# Side-chain changes in a nanobody designed against hydroxymyristoyl-ACP dehydratase

The target was hydroxymyristoyl-ACP dehydratase from Xanthomonadales.

Target sequence: MSEHATDRFRVAPDHPALPGHFPGNPLVPGVVVLDRVAAALEARGVVLAGFAQVKFAATLKPGEDARIELEPRDARWRFRVLRDADVVAAGEALAR

Starting nanobody, numbered sequentially along the chain: EVQLVESGGGVVQPGGSLRLSCVASRIDYGIGIMAWYRQTPGNQRDWLATISLDGRTRYADSVKGRFTVSRDNAKNTVYLQMNSLRPEDTALYYCRDLIRLYWGQGTLVTVSS

In silico complex, binder last:
């Protein structure tokens, strides 16, 4: 299966969502990570209806490379967000 | 506990416009991926539009070109600008946070002569 450009991302240190989170030592907020998962789903033509069973297992810092793995399962998509071998986030996305 | 409050509904003539607002309160890290839905009696809620954290938008075919979703992250608010309103747009309008799976209470839009 082809890899989409949206399956990899890096959050810039000047991302608008970062200023309200620990200035000087920013961490990528979970909503930003899930927004990138949403973008990867959109690239596949999926209309997102919500997220379920989301777990954040590790932090992600600006400048770190992340990749998204997606697996369709009926009306759901299982996802993992990975930094190298570490799982940053995992869960399900609900589709229309 | 997150609370979403819609406002801006009312009675408008066909061809008119309304702007709906959805304000989130008690939210720790701001609004996430937000969507607008509408519902008529006896029917499921219909998806209308989605706006991502970074401002990407998607629309249902029934409203594309007439409705515009936007967000103001500083105010934890999402908007729905509705133009060229038709009687079939009469419905209860809801916003939803797709990450936290919360619904608002709805605001009523009535389009009639």
């Amino acid at each position: 299966m082809s890899e989409h450009a949206t399956d990899r991302f890096r959050v810039a240190p000047d991302h608008p969502a970062l200023p309200g989170h620990f200035p000087g030592n920013p961490l990528v907020p979970g909503v930003v990570v899930l927004d990138r998962v949403a973008a990867a789903l959109e690239a596949r033509g999926v209309v997102l209806a919500g997220f379920a069973q989301v777990k954040f297992a590790a932090t992600l810092k600006p400048g770190e490379d992340a990749r998204i793995e997606l697996e369709p399962r009926d009306a759901r998509w299982r996802f993992r967000v990975l930094r190298d071998a570490d799982v940053v986030a995992a869960g399900e996305a609900l589709a229309r | 506990e997150v609370q979403l409050v819609e406002s801006g509904g009312g009675v408008v003539q066909p061809g008119g416009s309304l702007r709906l607002s959805c304000v989130a309160s008690r939210i720790d890290y701001g609004i996430g991926i937000m969507a607008w839905y509408r519902q008529t009696p006896g029917n499921q809620r219909d998806w209308l539009a989605t706006i991502s954290l970074d401002g990407r938008t998607r629309y249902a075919d029934s409203v594309k070109g007439r409705f515009t979703v936007s967000r103001d992250n500083a105010k934890n608010t999402v908007y729905l600008q509705m133009n060229s309103l038709r009687p079939e747009d009469t419905a209860l309008y809801y916003c939803r946070d797709l990450i936290r799976l919360y619904w608002g209470q709805g605001t009523l839009v009535t389009v009639s002569s």

All structures and binding effects described here were computed, and none was measured.

Mutant 1. In the binder's CDR3, leucine 101, which lay against Gly50 in a target strand, was changed to tyrosine. The mutant ranked far lower than the starting design. No reliable binding arrangement emerged, perhaps because the ring was too bulky to sit beside the strand.

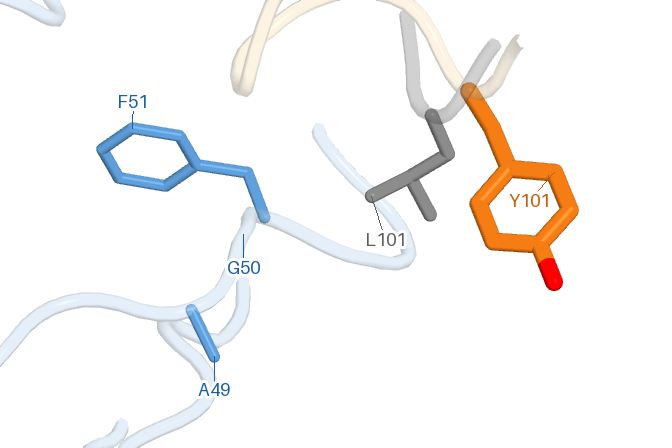
Leucine 101 to tyrosine, with the old side chain gray, the new one orange, and target Ala49, Gly50 and Phe51 blue. Throughout, dashed lines are the polar contacts of just the one model drawn; only those that persist from model to model count as bonds in the text.

Mutant 2. Isoleucine 33 in CDR1, which rested on the target's Leu48, became glutamine. This was computed to be highly unfavorable. The binder could not be placed with confidence, and a flexible amide was probably a poor partner for the nonpolar leucine.

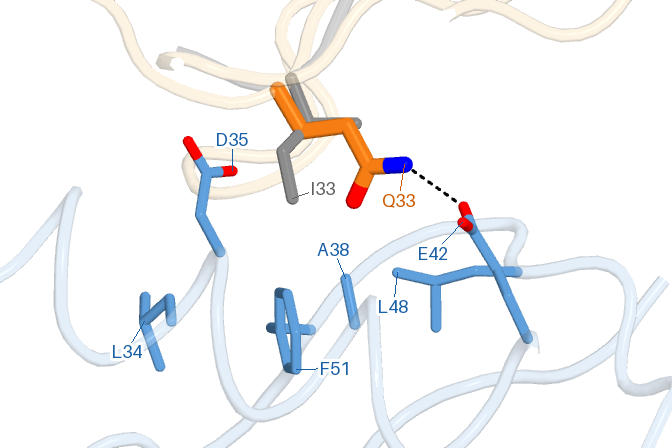
Isoleucine 33 to glutamine, near target Leu34, Ala38, Leu48 and Phe51.

Mutant 3. Arginine 56 in CDR2 was changed to tyrosine. The arginine had formed salt bridges with Asp35 and Glu42 on the target helix, hydrogen-bonded to the Asp35 backbone and lain across Ala39. The change was predicted to diminish binding greatly. The complex became uncertain, plausibly because an uncharged ring could not bridge the acids.

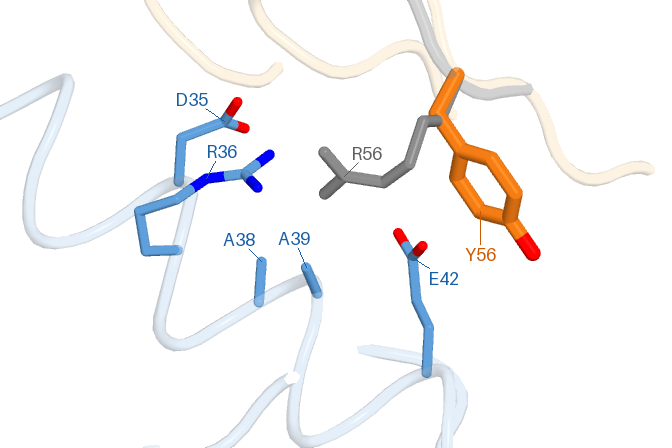
Arginine 56 to tyrosine, overlaid on the earlier pose near target Asp35, Ala39 and Glu42.

Mutant 4. Aspartate 54 in CDR2 was changed to glutamate. It had made a salt bridge with target Arg36 and a backbone hydrogen bond to target Asp35, whose like charge lay close by. The mutant ranked higher and became the working design. Glutamate kept these interactions and added a hydrogen bond to target His15, probably thanks to its extra methylene.

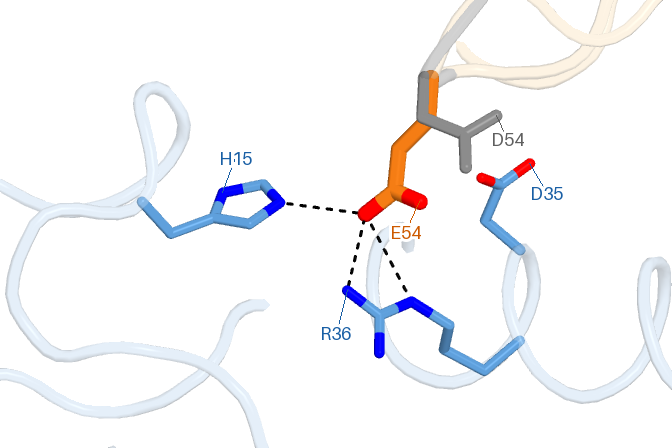
Aspartate 54 to glutamate, with target His15, Asp35 and Arg36.

Mutant 5. Binder isoleucine 33, the neighbor of target Leu48, was changed to phenylalanine. The result was markedly inferior to the working design by the score. The ring touched target Ala38 as well as Leu48, but binder Leu98 lost Leu48 and binder Glu54 lost its backbone bond to the helix. Fitting the ring may have displaced other parts of the interface.

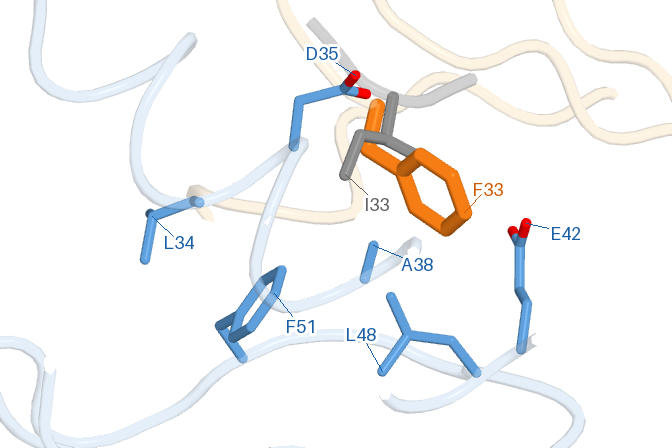
Isoleucine 33 to phenylalanine, near target Ala38, Glu42 and Leu48.

Mutant 6. Serine 52 in CDR2, which only grazed target Asp35, became arginine. This was predicted to be deleterious. The new arginine formed salt bridges with target Asp35 and Glu42, but binder Arg56 lost its bonds to Asp35, as did the backbone of binder Glu54. The arginines probably competed for the same acid.

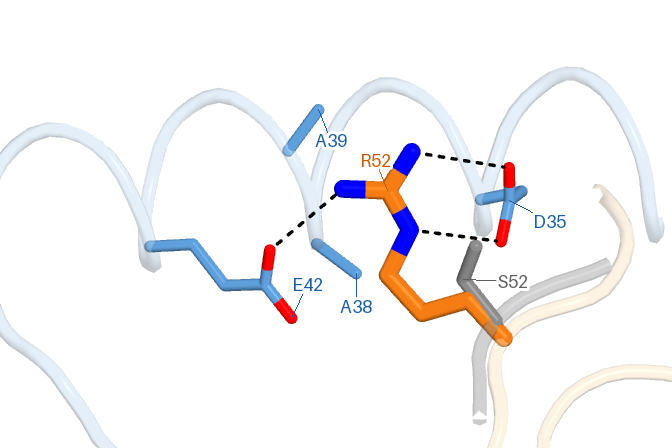
Serine 52 to arginine, with target Asp35, Ala39 and Glu42.

Mutant 7. Binder glutamate 54, which bonded to target His15, Asp35 and Arg36, was changed to tyrosine. The mutant ranked much lower. Tyrosine merely leaned on His15, and losing the salt bridge and hydrogen bonds apparently outweighed any relief from repulsion by Asp35.

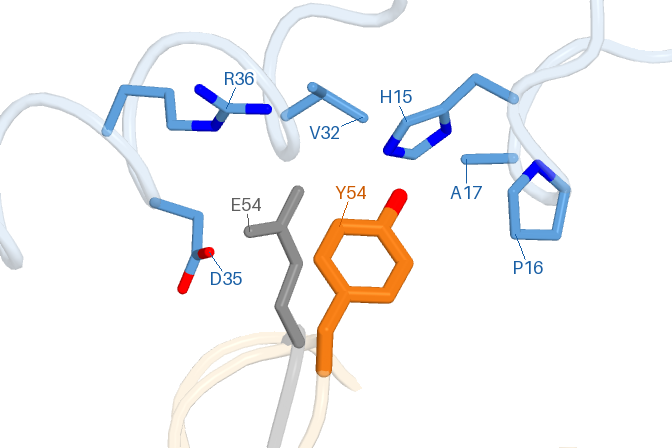
Glutamate 54 to tyrosine, near target His15, Asp35 and Arg36.

Mutant 8. Binder isoleucine 33 was changed to glycine, removing the side chain that met target Leu48. This was predicted to be strongly deleterious. No dependable pose was found. Glycine may have left a gap at the interface and loosened CDR1.

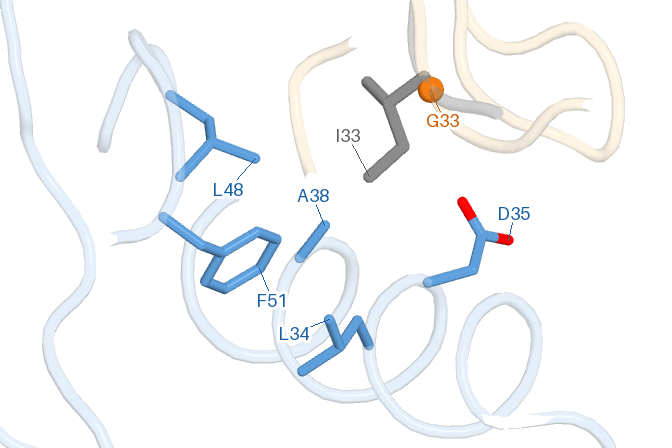
Isoleucine 33 to glycine, near target Leu34, Leu48 and Phe51.

Mutant 9. Arginine 58 in CDR2 was changed to glutamine. In the working design it only brushed the target's Glu42, Gly45, Val46 and Val47. The change was predicted to boost binding and was carried forward. Glutamine settled against Glu42 and hydrogen-bonded to the Val46 backbone, much as arginine had in the starting design. The shorter amide may have held that position more easily.

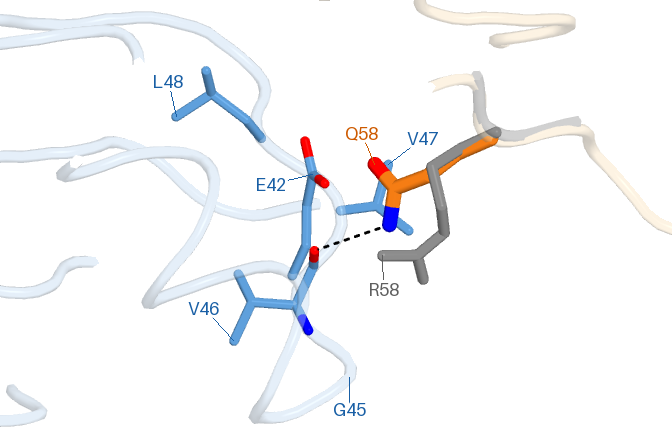
Arginine 58 to glutamine, with target Glu42, Val46 and Val47.

Mutant 10. Leucine 98 in CDR3 became phenylalanine. It had touched target Leu48 and Ala49 and shared a backbone hydrogen bond with target Phe51. The change was computed to be very unfavorable. Phenylalanine kept those contacts and added target Gly50, but binder Ile99 lost Phe51 and binder Gln58 no longer lay against target Glu42. The larger side chain probably shifted the binder's seating.

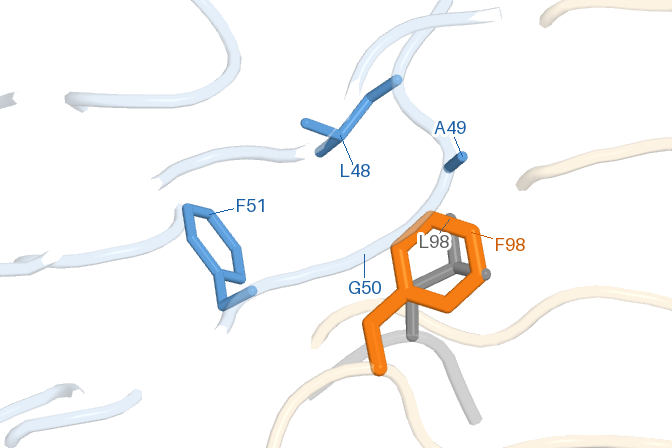
Leucine 98 to phenylalanine, beside target Leu48, Ala49, Gly50 and Phe51.

Mutant 11. Glycine 32 in CDR1, in faint contact with target Val31, was changed to lysine. By the score, the mutant was far inferior. Its placement on the target was unresolved. There may have been no room for a long, charged side chain, or the loop may have needed glycine's flexibility.

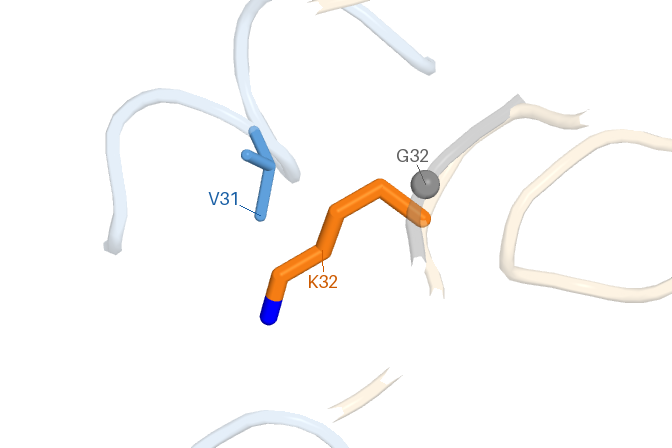
Glycine 32 to lysine, near target Val31.

Mutant 12. Binder arginine 56, which bridged target Asp35 and Glu42, was changed to lysine. Predicted binding diminished sharply. Although the charge was preserved, no trustworthy complex formed in the model. This suggested that the reach and multiple hydrogen-bond donors of arginine's guanidinium group mattered too.

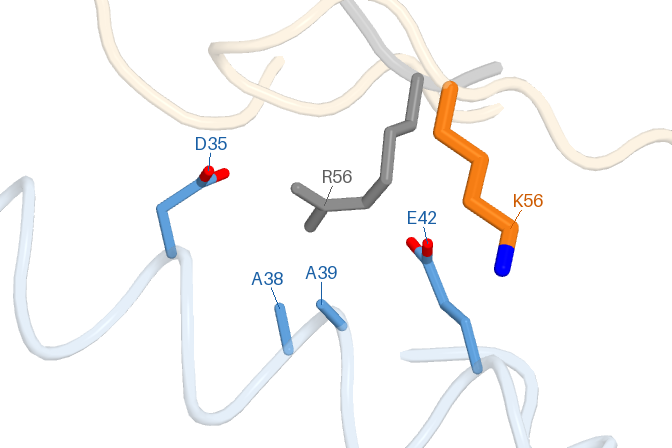
Arginine 56 to lysine, near target Asp35, Ala39 and Glu42.

Mutant 13. Two binder changes were made together: threonine 50 to asparagine in CDR2, and leucine 101 to asparagine. Thr50 had scarcely met target Leu48, and Leu101 by now only skimmed the target strand. The pair was predicted to be beneficial and entered the working design. Asn50 hydrogen-bonded to the Leu48 backbone, while Asn101 made no lasting contact. Binder Arg96 gained a bond to the backbone of target Ala49, and binder Gln58 reached target Val47, although some CDR2 contacts with the helix were lost. The new backbone bonds may explain the gain, but neither change could be credited alone.

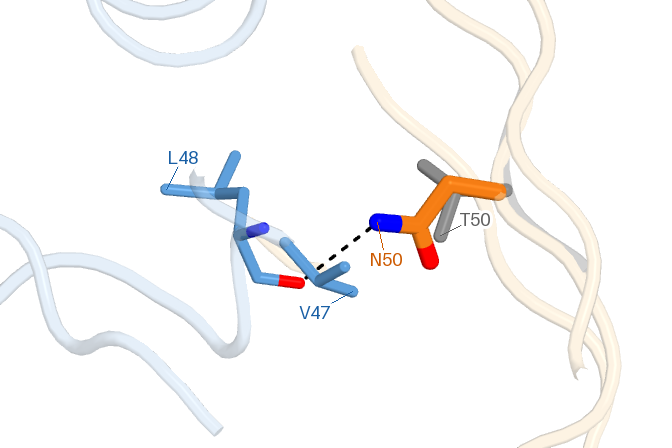
Threonine 50 to asparagine, with target Val47 and Leu48.

Mutant 14. Binder arginine 56, still spanning target Asp35 and Glu42, became histidine. This mutant ranked well below the working design. Histidine hydrogen-bonded to Glu42 but made no salt bridge, and binder Glu54 lost target His15. The short, mostly neutral ring apparently could not replace the guanidinium group.

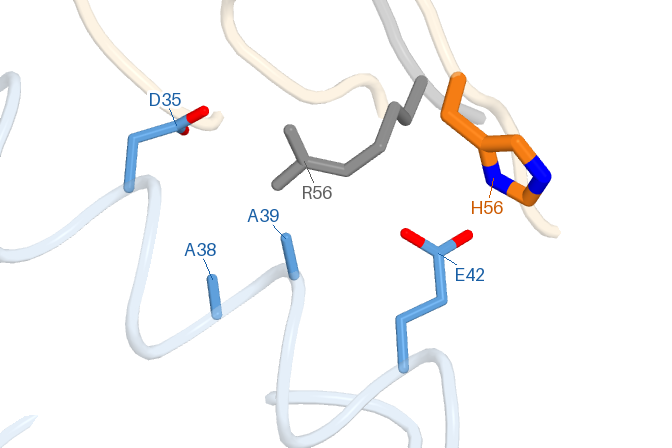
Arginine 56 to histidine, with target Asp35, Ala39 and Glu42.

Mutant 15. Binder isoleucine 33, now touching target Leu48 and Phe51, was changed to tyrosine. The change was predicted to be neutral and was not kept. Tyrosine lay against target Ala38, Glu42 and Leu48 and hydrogen-bonded to Glu42, while binder Gln58 lost that residue. The hydroxyl's bond may have offset the cost of a ring, although phenylalanine had been tested in an earlier working design.

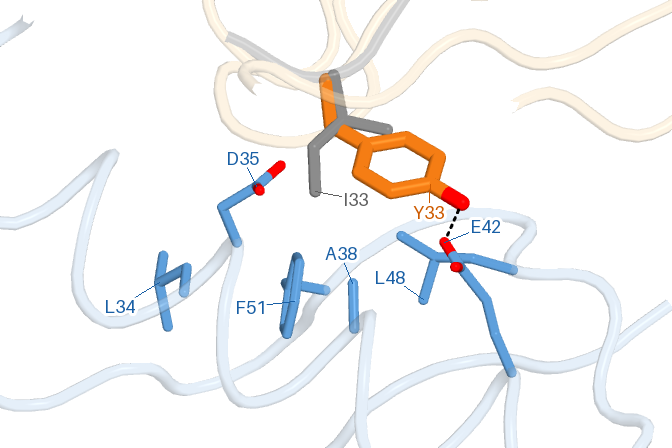
Isoleucine 33 to tyrosine, with target Ala38, Glu42 and Leu48.

Mutant 16. This mutant combined tyrosine 29 to threonine in CDR1 with asparagine 50 to tryptophan in CDR2. Tyr29 had rested on and hydrogen-bonded to target His21, and Asn50 had bonded to the target's Leu48 backbone. Together they were computed to be strongly unfavorable. Thr29 touched target Pro29 instead, Trp50 met target Glu42, and binder Gln58 lost its hold on target Glu42 and Val46. The lost hydrogen bonds were a likely cause, but either change could have been responsible.

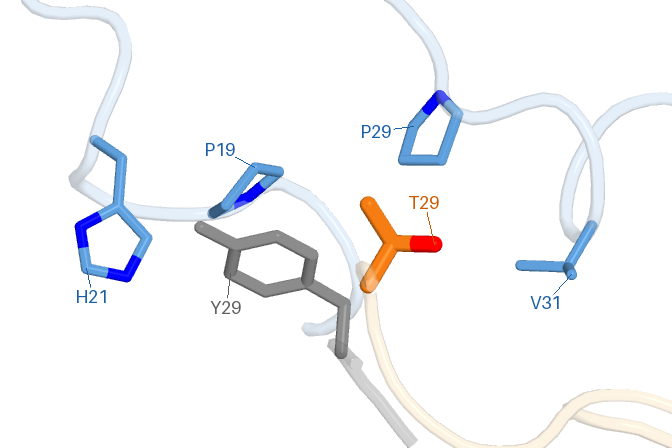
Tyrosine 29 to threonine, near target His21, Pro29 and Val31.

Mutant 17. Leucine 53 in CDR2 was changed to aspartate. Its side chain had lain against target Val32 and Asp35, and its backbone had bonded to Asp35. The mutant was greatly inferior by the score. The backbone bond survived, but the Val32 contact vanished, and the new carboxylate beside Asp35 was probably repelled.

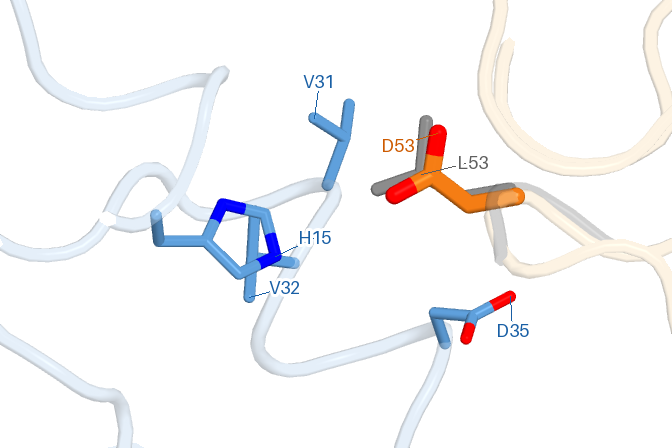
Leucine 53 to aspartate, near target Val31, Val32 and Asp35.

Mutant 18. Isoleucine 99 in CDR3, nestled among target Val31, Leu34 and Phe51, became lysine. The change was predicted to be severely deleterious. The model gave no convincing pose, probably because this nonpolar patch offered no partner for a buried charge.

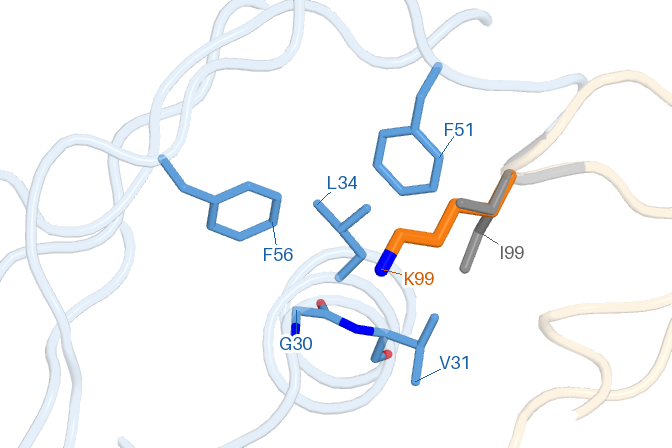
Isoleucine 99 to lysine, overlaid on the earlier pose near target Val31, Leu34 and Phe51.

The best design was mutant 13, which ranked far higher than the start and had a confidently predicted interface. It carried threonine 50 to asparagine, aspartate 54 to glutamate, arginine 58 to glutamine and leucine 101 to asparagine.

Final nanobody: EVQLVESGGGVVQPGGSLRLSCVASRIDYGIGIMAWYRQTPGNQRDWLANISLEGRTQYADSVKGRFTVSRDNAKNTVYLQMNSLRPEDTALYYCRDLIRNYWGQGTLVTVSS

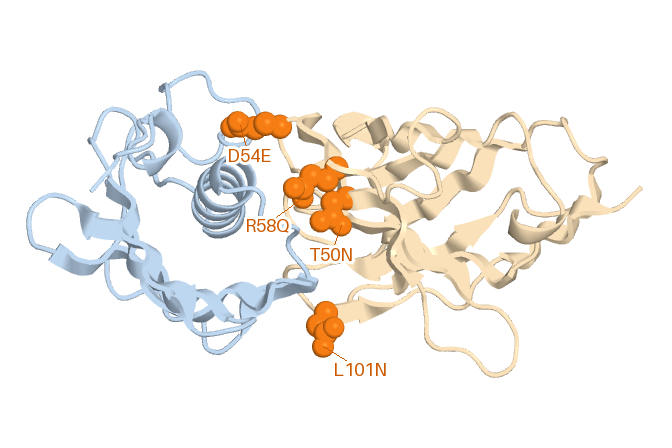
The final complex, with the target pale blue, the binder pale orange, and side chains that differ from the start as orange spheres.

Along the target helix, the predictions favored precisely matched charges: arginine at binder position 56 for target Asp35 and Glu42, and glutamate at 54 for target Arg36 and His15. For the nonpolar surface formed by target Val31, Val32, Leu34, Leu48 and Phe51, they favored aliphatic side chains at binder positions 33, 53, 98 and 99, with tyrosine also tolerated at 33.

The target's exposed backbone from Val46 to Ala49 appeared to suit hydrogen-bonding partners, supplied by binder Gln58, Asn50 and Arg96. Binder Tyr29 on target His21 and framework Trp47 on target Val47 and Arg96 completed the modelled interface, though neither was tested alone.

The predictions disfavored charges at binder positions 32, 53 and 99, a competing arginine at 52, and every tested replacement for Arg56. They also disfavored glycine, glutamine or phenylalanine at 33 and aromatic rings at 54, 98 and 101, even where a larger side chain gained contacts of its own.